# Designing a nanobody against a bacterial response regulator domain

The target is a response regulatory domain from a bacterial protein. Domains of this family typically receive a phosphate group from a partner kinase and pass the signal on.

Target sequence: MAKVLLVESDEGTRYLYKVAITFQRIDVEEAENLGQAIELLKRDKYDLVLFDIMTEDFDNLNIFDELKKAKDGIPVVIVSDLKNSSAMKHASILGACDYLVKSENTIGDIIKRVRSIVDDKAKA

The binder is a nanobody, a single antibody domain that meets its target through three variable loops (CDR1, CDR2 and CDR3) and some of the framework between them.

Starting binder sequence: QVQLVETGGGSVQAGDSLTLSCAASERISRMVLMGWYRQVPGKEREPVAALFVGDGSTNYADSVEGRFTISRDNAKNTMYLRMSSLKPEDTAVYYCAAFGYDSSGRQKDYWGQGTQVTVSS

Co-folded model of the target and the binder:
Amino acid sequence: MAKVLLVESDEGTRYLYKVAITFQRIDVEEAENLGQAIELLKRDKYDLVLFDIMTEDFDNLNIFDELKKAKDGIPVVIVSDLKNSSAMKHASILGACDYLVKSENTIGDIIKRVRSIVDDKAKA
Amino acid sequence: QVQLVETGGGSVQAGDSLTLSCAASERISRMVLMGWYRQVPGKEREPVAALFVGDGSTNYADSVEGRFTISRDNAKNTMYLRMSSLKPEDTAVYYCAAFGYDSSGRQKDYWGQGTQVTVSS
């Protein structure tokens, strides 16, 4: 069974994503912040990181570098309220697998995308 | 304590339609997801349909997409699963589920007792 590392600081939103991803028959491990996510990446294997990035976090561009250092080659999907070409371009340059704007993607859309990426990785 | 009760199960013929209902005995606090799951004896319970409370979006298992529709009536604390073009493979015990919080503010998964759906060829 595939396993996703969910990084989300808001408890209610984290619960929603956890239940939604589990509906797709994917195991979920939760982290509240980047530091917890990095520690979990060192101790366990994951098929994908789903990272809900808040506006404040985008002012700190080292997030992607730290994820990459902790586990190179892991697919990272960003979820964000920001519809900002600079932020989206930075995520792409730093190797994010996808960037999903919350105003343009329903929860159903997000978990389908997660399922798709996990399935593609399993074929590799 | 919140109770979920499924009704509307039964025996039907392939190609028929059936609607399941799931009534909650009281309102579930801060619900994030309502869903239907099913189980065939000897197999794990599998997801069928989900309704995400926050944005109203839905998600379906591939095997039922286009044939099943999840919906709800907030005034009645009731969720529905409309099943059309039923196949023998849809034969299972169907469970409703709700994911929210209890009165103490802790995350709580609520499950019904299940209702049998049997589809004859």

Residues are numbered sequentially along each chain. Nothing described here has been made or tested in a laboratory: the structures and the binding effects are all predictions.

The site consists mainly of two target helices. One presents Glu11, Tyr15, Leu16, Val19, Ala20 and Phe23; the other presents Ile107, Gly108, Ile111 and Lys112. Thr106 and Arg25 lie in loops. The surface is therefore largely greasy, with polar and charged groups around it.

In the starting model, the binder's CDR1 residue Leu33 packs on the target's Val19. In CDR2, Ala50 lies against Phe23, Phe52 covers Ala20, Ile107, Gly108 and Ile111, and Asn59 packs on Phe23 and Ile111 while hydrogen-bonding to Gln24. Asp55 and Ser57 pack on Thr106, and their side chains hydrogen-bond to the backbone of Ile107 and Gly108 respectively. In CDR3, Phe99 packs on Val19, the backbone of Gly100 hydrogen-bonds to Tyr15, and Tyr101 and Gln107 each pack on Tyr15 and hydrogen-bond to Glu11. This design is the first baseline.

## Trial 1: F52N and S57A

With F52N and S57A together, predicted affinity is much lower, and the baseline stands. In the baseline, the binder's Phe52 covers the target's Ala20, Ile107, Gly108 and Ile111, while Ser57 bonds to the backbone of Gly108. The variant has no reliable modelled placement. A likely reason is that Asn offers this greasy patch much less nonpolar surface than Phe, though S57A also removes a hydroxyl.

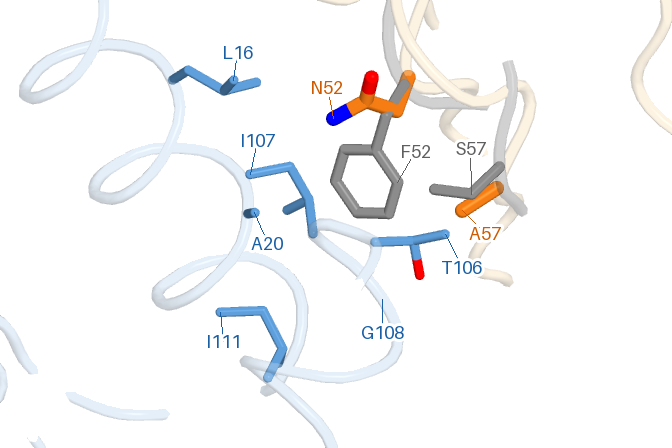
F52N and S57A near the target's Ala20, Thr106, Ile107, Gly108 and Ile111, with old side chains gray, new ones orange and target residues blue. In every panel, a dashed line is a polar contact in that particular model; the text counts only contacts that most of the models share.

## Trial 2: L33I and A50S

The pair L33I and A50S is expected to be a much weaker binder, so the baseline is unchanged. The binder's Leu33 packs on the target's Val19, and Ala50 on Phe23; neither contact can be traced in the variant, whose position is uncertain. Ser is more polar than Ala, which may suit Phe23 less well, but L33I keeps a greasy side chain of the same size, and the contacts do not show which change matters.

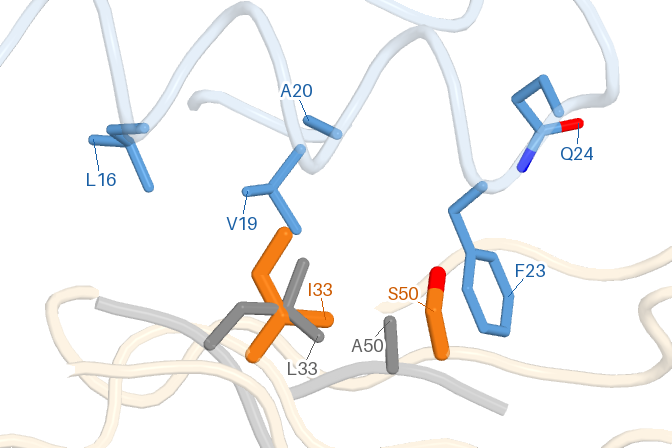
L33I and A50S beside the target's Val19 and Phe23.

## Trial 3: F52L, S57Y and Y101S

F52L, S57Y and Y101S combine into a much poorer predicted binder, and the baseline remains. Besides the CDR2 contacts at positions 52 and 57, this trial alters the binder's Tyr101, which packs on the target's Glu11 and Tyr15 and hydrogen-bonds to Glu11. No trustworthy arrangement replaces them. Y101S probably costs aromatic surface against Tyr15, but the three effects cannot be separated.

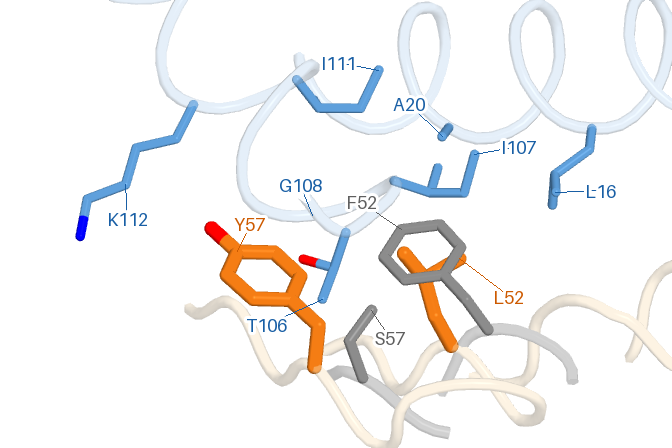
F52L and S57Y near the target's Ala20, Thr106, Ile107, Gly108 and Ile111.

## Trial 4: D55Y and N59D

Carrying D55Y and N59D, the nanobody is predicted to bind much more weakly; the baseline is kept. The binder's Asp55 bonds to the backbone of the target's Ile107, and Asn59 bonds to Gln24 while packing on Phe23 and Ile111. The model gives no dependable new contacts. One plausible problem is size, since Tyr is far bulkier than the Asp it replaces beside Thr106.

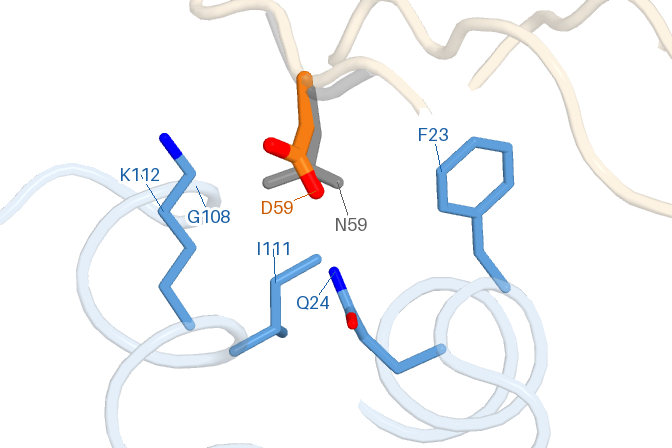
N59D laid onto the earlier design's pose, with the target's Phe23, Gln24, Gly108, Ile111 and Lys112.

## Trial 5: L33I, F52R and Y101T

For L33I, F52R and Y101T, predicted affinity is much lower, leaving the baseline in place. The binder loses its well-defined seat on the target, and with it the packing of Leu33 on Val19, of Phe52 on the second helix and of Tyr101 on Tyr15. F52R probably hurts by bringing a positive charge to a greasy patch, though it is not tested alone.

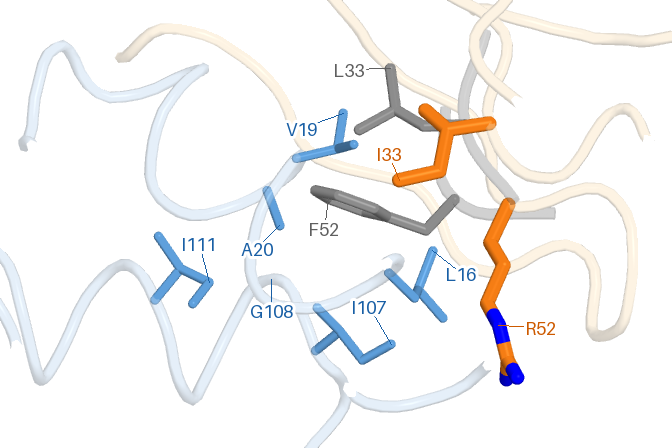
F52R and L33I near the target's Val19, Ala20, Ile107, Gly108 and Ile111.

## Trial 6: L33M and D55E

The combination of L33M and D55E is predicted to bind much more tightly and becomes the new baseline, so both mutations are carried forward. The binder's Met33 still packs on the target's Val19. Glu55 keeps the hydrogen bond to the backbone of Ile107 and the packing on Thr106, and adds packing on Ile107. Elsewhere, Phe52 loses contact with Gly108 and Ser57 its bond there. These mixed changes do not explain so large a gain, nor show which mutation drives it.

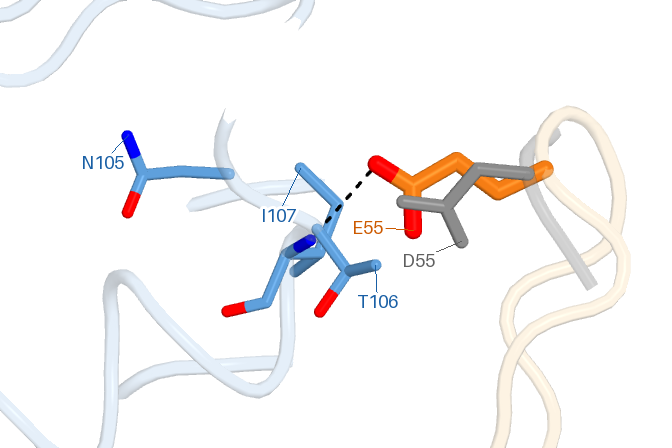
D55E beside the target's Asn105, Thr106 and Ile107.

## Trial 7: E55Q, S57D and G100A

E55Q, S57D and G100A leave predicted affinity about the same, and the baseline does not change. The binder's Gln55 gives up the bond to the target's Ile107 backbone and the packing on Thr106, touching Leu16 and Ile107 instead. Asp57 now bonds to the backbone of Ile107 and Gly108, which may offset that loss. Ala100 keeps its own backbone's hydrogen bond to Tyr15, while the salt bridge from Glu46 to Arg25 and the bond from Asp109 to Tyr15 disappear.

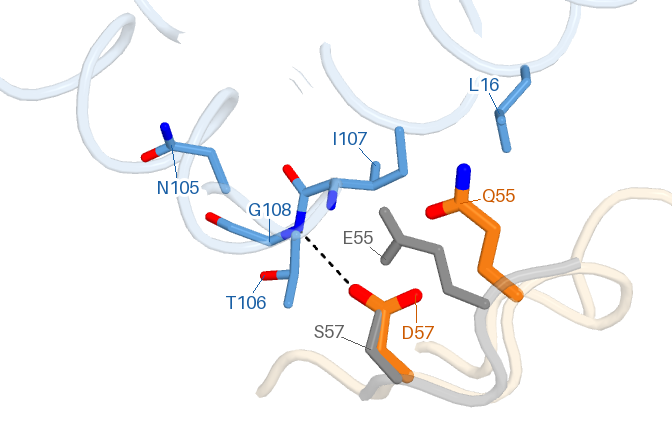
E55Q and S57D around the target's Leu16, Thr106, Ile107 and Gly108.

## Trial 8: F52Y, F99H and Q107Y

With F52Y, F99H and Q107Y, the design is a much poorer predicted binder, so the baseline holds. Here the contacts can be read. The binder's Tyr52 still packs on the target's Ala20 and Ile107, and also meets Gly108. His99, however, leaves Val19 and only grazes Tyr15. Tyr107 stays on Tyr15 but loses the bond to Glu11, and Tyr101 loses Glu11 altogether. The weaker prediction plausibly reflects these CDR3 losses more than position 52.

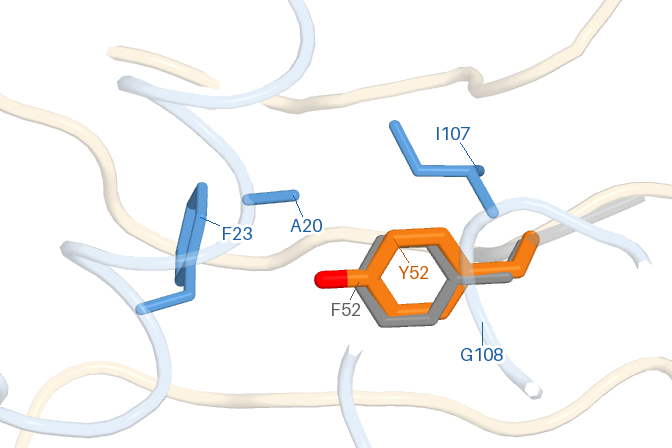
F52Y with the old binder laid onto the new pose, near the target's Ala20, Phe23, Ile107 and Gly108.

## Trial 9: R30S, E55D and K108Y

R30S, E55D and K108Y together bring little change in predicted affinity, and the baseline is retained. The binder's Ser30 gives up Arg30's salt bridge with the target's Glu11. Asp55 holds the same contacts as Glu55, and Tyr108 keeps its backbone's hydrogen bond to Tyr15. Phe52 regains Gly108 and Ile111, and Ser57 its bond to the Gly108 backbone, while Gly100 and Tyr101 lose hydrogen bonds. Gains and losses may roughly cancel.

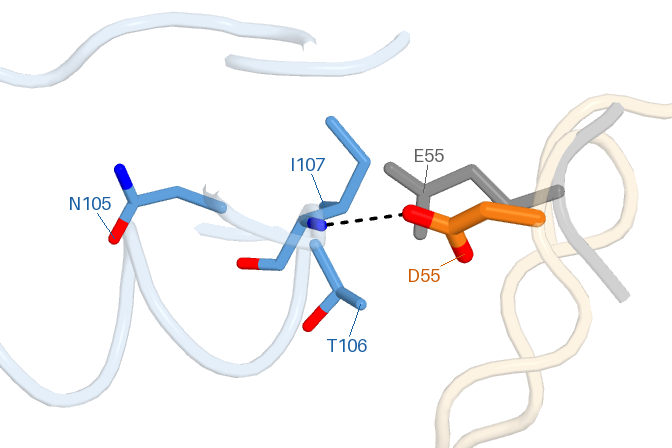
E55D beside the target's Asn105, Thr106 and Ile107.

## Trial 10: G54A, E55D and F99K

The trio G54A, E55D and F99K is expected to be a stronger binder, and all three mutations enter the new baseline. The binder's Asp55 keeps the packing and hydrogen bond of Glu55, Ala54 lightly meets the target's Leu16, and Lys99 still packs on Val19, presumably through the nonpolar part of its chain. Met33 now also reaches Phe23, Phe52 gains Ile111, and Ser57 again bonds to the Gly108 backbone. Bonds from Lys108 and Asp109 to Tyr15 are lost. No single mutation can be credited.

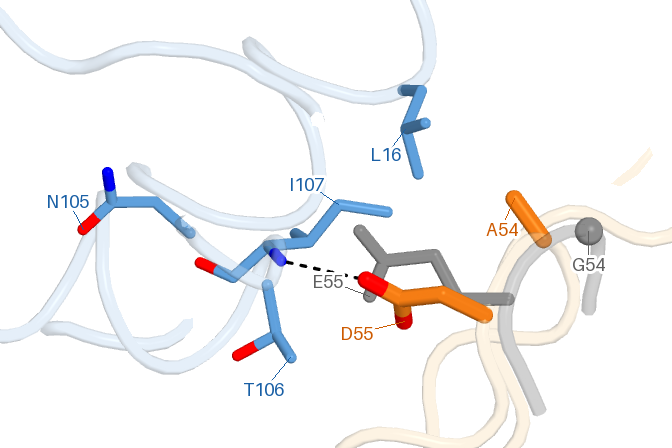
E55D and G54A near the target's Leu16, Asn105, Thr106 and Ile107.

## Trial 11: S57N, Y101R and Q107W

S57N, Y101R and Q107W yield a variant predicted to bind much more weakly, so the baseline stays. The binder's Tyr101 and Gln107 both pack on the target's Tyr15 and bond to Glu11, and no reliable contacts take their place. Q107W probably gives up useful polarity: Trp is large and mostly nonpolar, without Gln's amide. Which mutation costs most remains open.

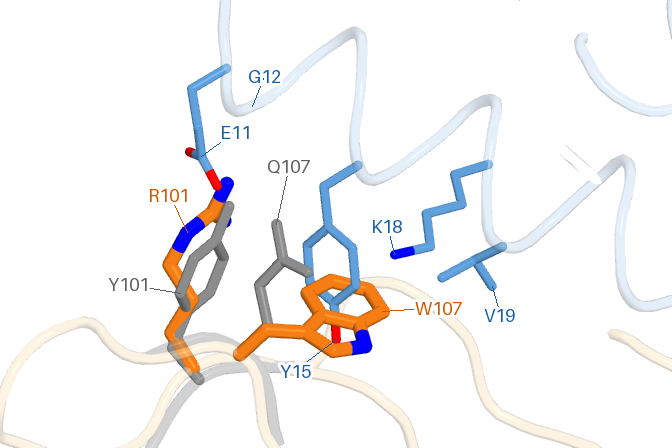
Q107W and Y101R laid onto the earlier design's pose, with the target's Glu11, Gly12, Tyr15, Lys18 and Val19.

## Trial 12: M33S and F52K

Once M33S and F52K are introduced, predicted affinity is much lower; the baseline is not replaced. The binder's Met33 packs on the target's Val19 and Phe23, and Phe52 on Ala20, Ile107 and Ile111. Both mutations put more polar side chains against greasy surface, a likely reason why the modelled complex loses definition.

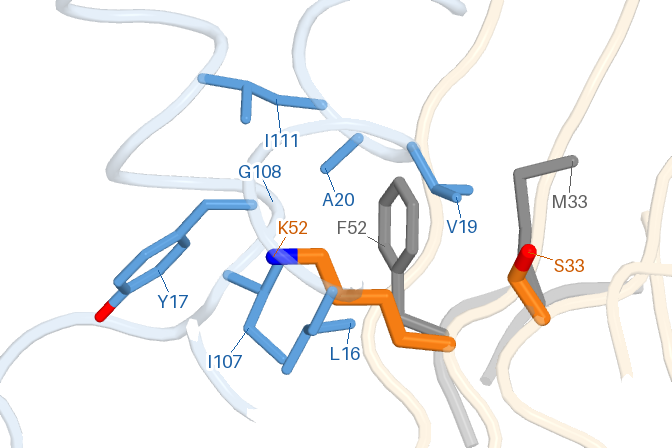
F52K and M33S laid onto the earlier design's pose, near the target's Val19, Ala20, Ile107 and Ile111.

## Trial 13: A50V and D55P

A50V with D55P is a much poorer predicted binder, and the baseline persists. The binder's Ala50 packs on the target's Phe23, while Asp55 bonds to the Ile107 backbone. Pro has no polar side chain with which to make that bond, which probably contributes. A50V adds bulk as well, and the unsettled model does not separate the two.

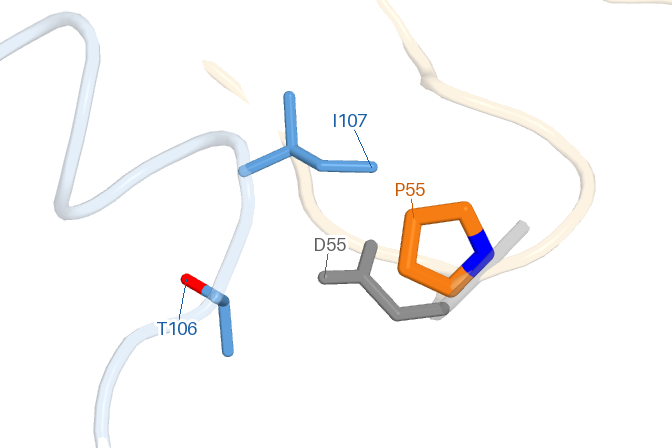
D55P laid onto the earlier design's pose, with the target's Thr106 and Ile107.

## Trial 14: F52V, N59I and G100L

F52V, N59I and G100L are together expected to make a much weaker binder, so the baseline carries on. The binder's Asn59 bonds to the target's Gln24, which Ile's nonpolar side chain cannot do; that loss is a probable factor. F52V also shrinks the side chain facing Ala20, Ile107 and Ile111, and G100L adds bulk where a backbone bond reaches Tyr15. The new placement is too uncertain to apportion the damage.

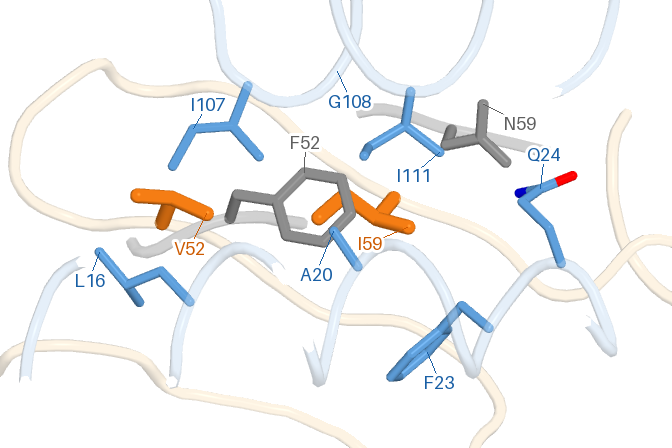
N59I and F52V near the target's Ala20, Phe23, Gln24, Ile107 and Ile111.

## Trial 15: D55N and S57R

Under D55N and S57R, the nanobody is predicted to bind much more weakly, and the baseline survives. The binder's Asp55 and Ser57 both bond to the target's backbone, at Ile107 and Gly108. Asn stays polar but loses the negative charge; Arg is much larger than Ser and positively charged. That extra size may be hard to fit beside Thr106, though the model shows no clear alternative.

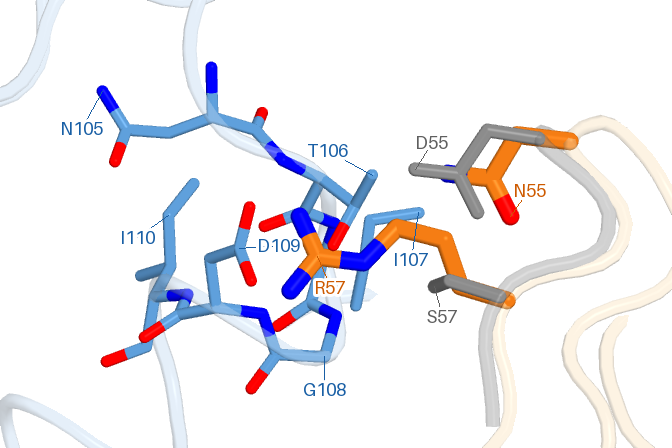
S57R and D55N laid onto the earlier design's pose, near the target's Thr106, Ile107 and Gly108.

## Trial 16: N59R and Q107M

Predicted affinity for the N59R and Q107M variant is much lower, and the baseline is unaltered. The binder's Asn59 bonds to the target's Gln24, and Gln107 to Glu11. Each mutation removes an amide side chain that makes a hydrogen bond, which is the likeliest shared cost. No dependable contacts emerge in exchange.

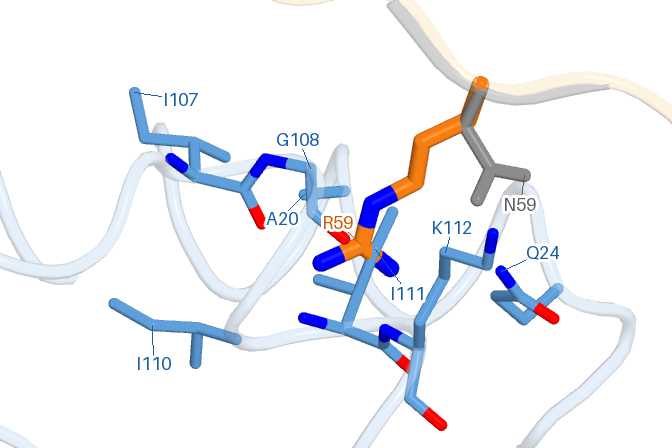
N59R laid onto the earlier design's pose, with the target's Gln24, Ile107, Ile111 and Lys112.

## Trial 17: A50V and D55E

A50V and D55E give a much poorer predicted binder, so the baseline is kept. Glu55 holds the target's Ile107 backbone in an earlier baseline, so it is not ruinous in every setting. Suspicion therefore falls on A50V, whose added bulk may crowd the target's Phe23, but the pairing leaves this unproven.

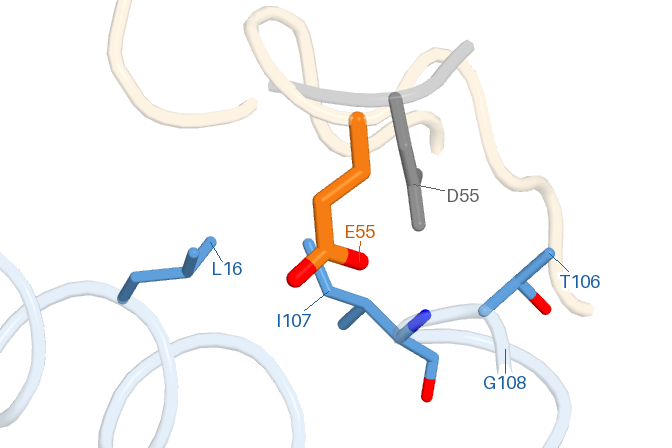
D55E laid onto the earlier design's pose, near the target's Leu16, Thr106, Ile107 and Gly108.

## Trial 18: A50E, D55S and Y101H

The set A50E, D55S and Y101H is expected to be a much weaker binder, and the baseline remains as it was. The binder's Ala50 packs on the target's Phe23, where Glu would bring a negative charge to an aromatic, greasy neighbor; this is a plausible cause. D55S and Y101H also alter hydrogen-bonding positions, and the model offers no firm contacts by which to rank them.

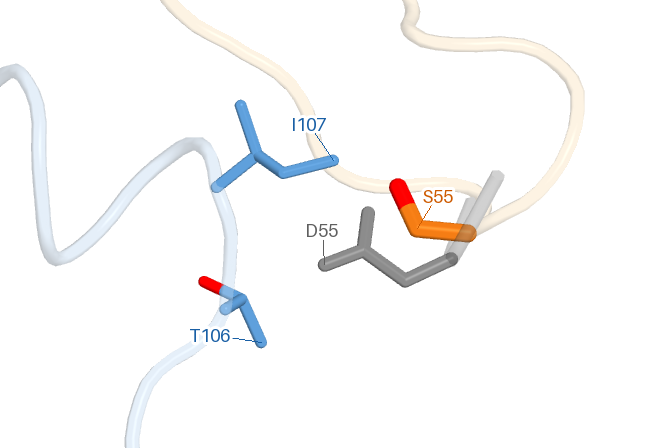
D55S laid onto the earlier design's pose, with the target's Thr106 and Ile107.

## The final design

The best design is the one from trial 10. Relative to the start it carries L33M, G54A and F99K, with position 55 back to Asp, and its predicted affinity is much higher.

Final binder sequence: QVQLVETGGGSVQAGDSLTLSCAASERISRMVMMGWYRQVPGKEREPVAALFVADGSTNYADSVEGRFTISRDNAKNTMYLRMSSLKPEDTAVYYCAAKGYDSSGRQKDYWGQGTQVTVSS

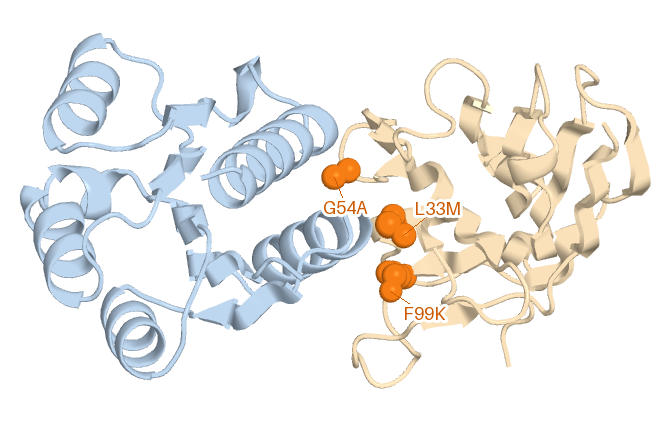
The whole final complex, with the target pale blue, the binder pale orange and the side chains that differ from the start shown as orange spheres.

## What this target wants from a binder

The predictions favor a greasy center framed by specific polar contacts. Because every trial combines mutations, these lessons describe patterns, not isolated effects.

At binder position 52, keep Phe against the target's Ala20, Ile107 and Ile111. Asn, Leu, Arg, Lys and Val all appear in much weaker predicted combinations. Tyr does too, although it keeps the packing, so its own effect is unclear. At position 33, Met suits Val19 and Phe23; combinations with Ile or Ser do poorly. At position 50, keep Ala beside Phe23, since every set containing Ser, Val or Glu is predicted to be much weaker.

Facing the second helix, position 55 favors an acid that can bond to the Ile107 backbone. Asp and Glu both work in well-predicted designs, and Gln is tolerated in one combination; sets with Tyr, Pro, Asn or Ser fall. At position 57, Ser is the safe choice and Asp is tolerated once, whereas Ala, Tyr, Asn and Arg occur only in much weaker sets. At position 59, Asn both packs and bonds to Gln24; Asp, Ile and Arg find no success.

In CDR3, keep Tyr101 and Gln107 for Tyr15 and Glu11, as no replacement tried at either holds up. Position 99 accepts Phe or Lys, both of which pack on Val19, while His loses that contact. Position 100 tolerates Ala, but Leu appears only in a failing set. Above all, avoid putting charge or lost surface at the greasy center, or giving up the side chains that bond to Glu11, Gln24 and the backbone of the second helix.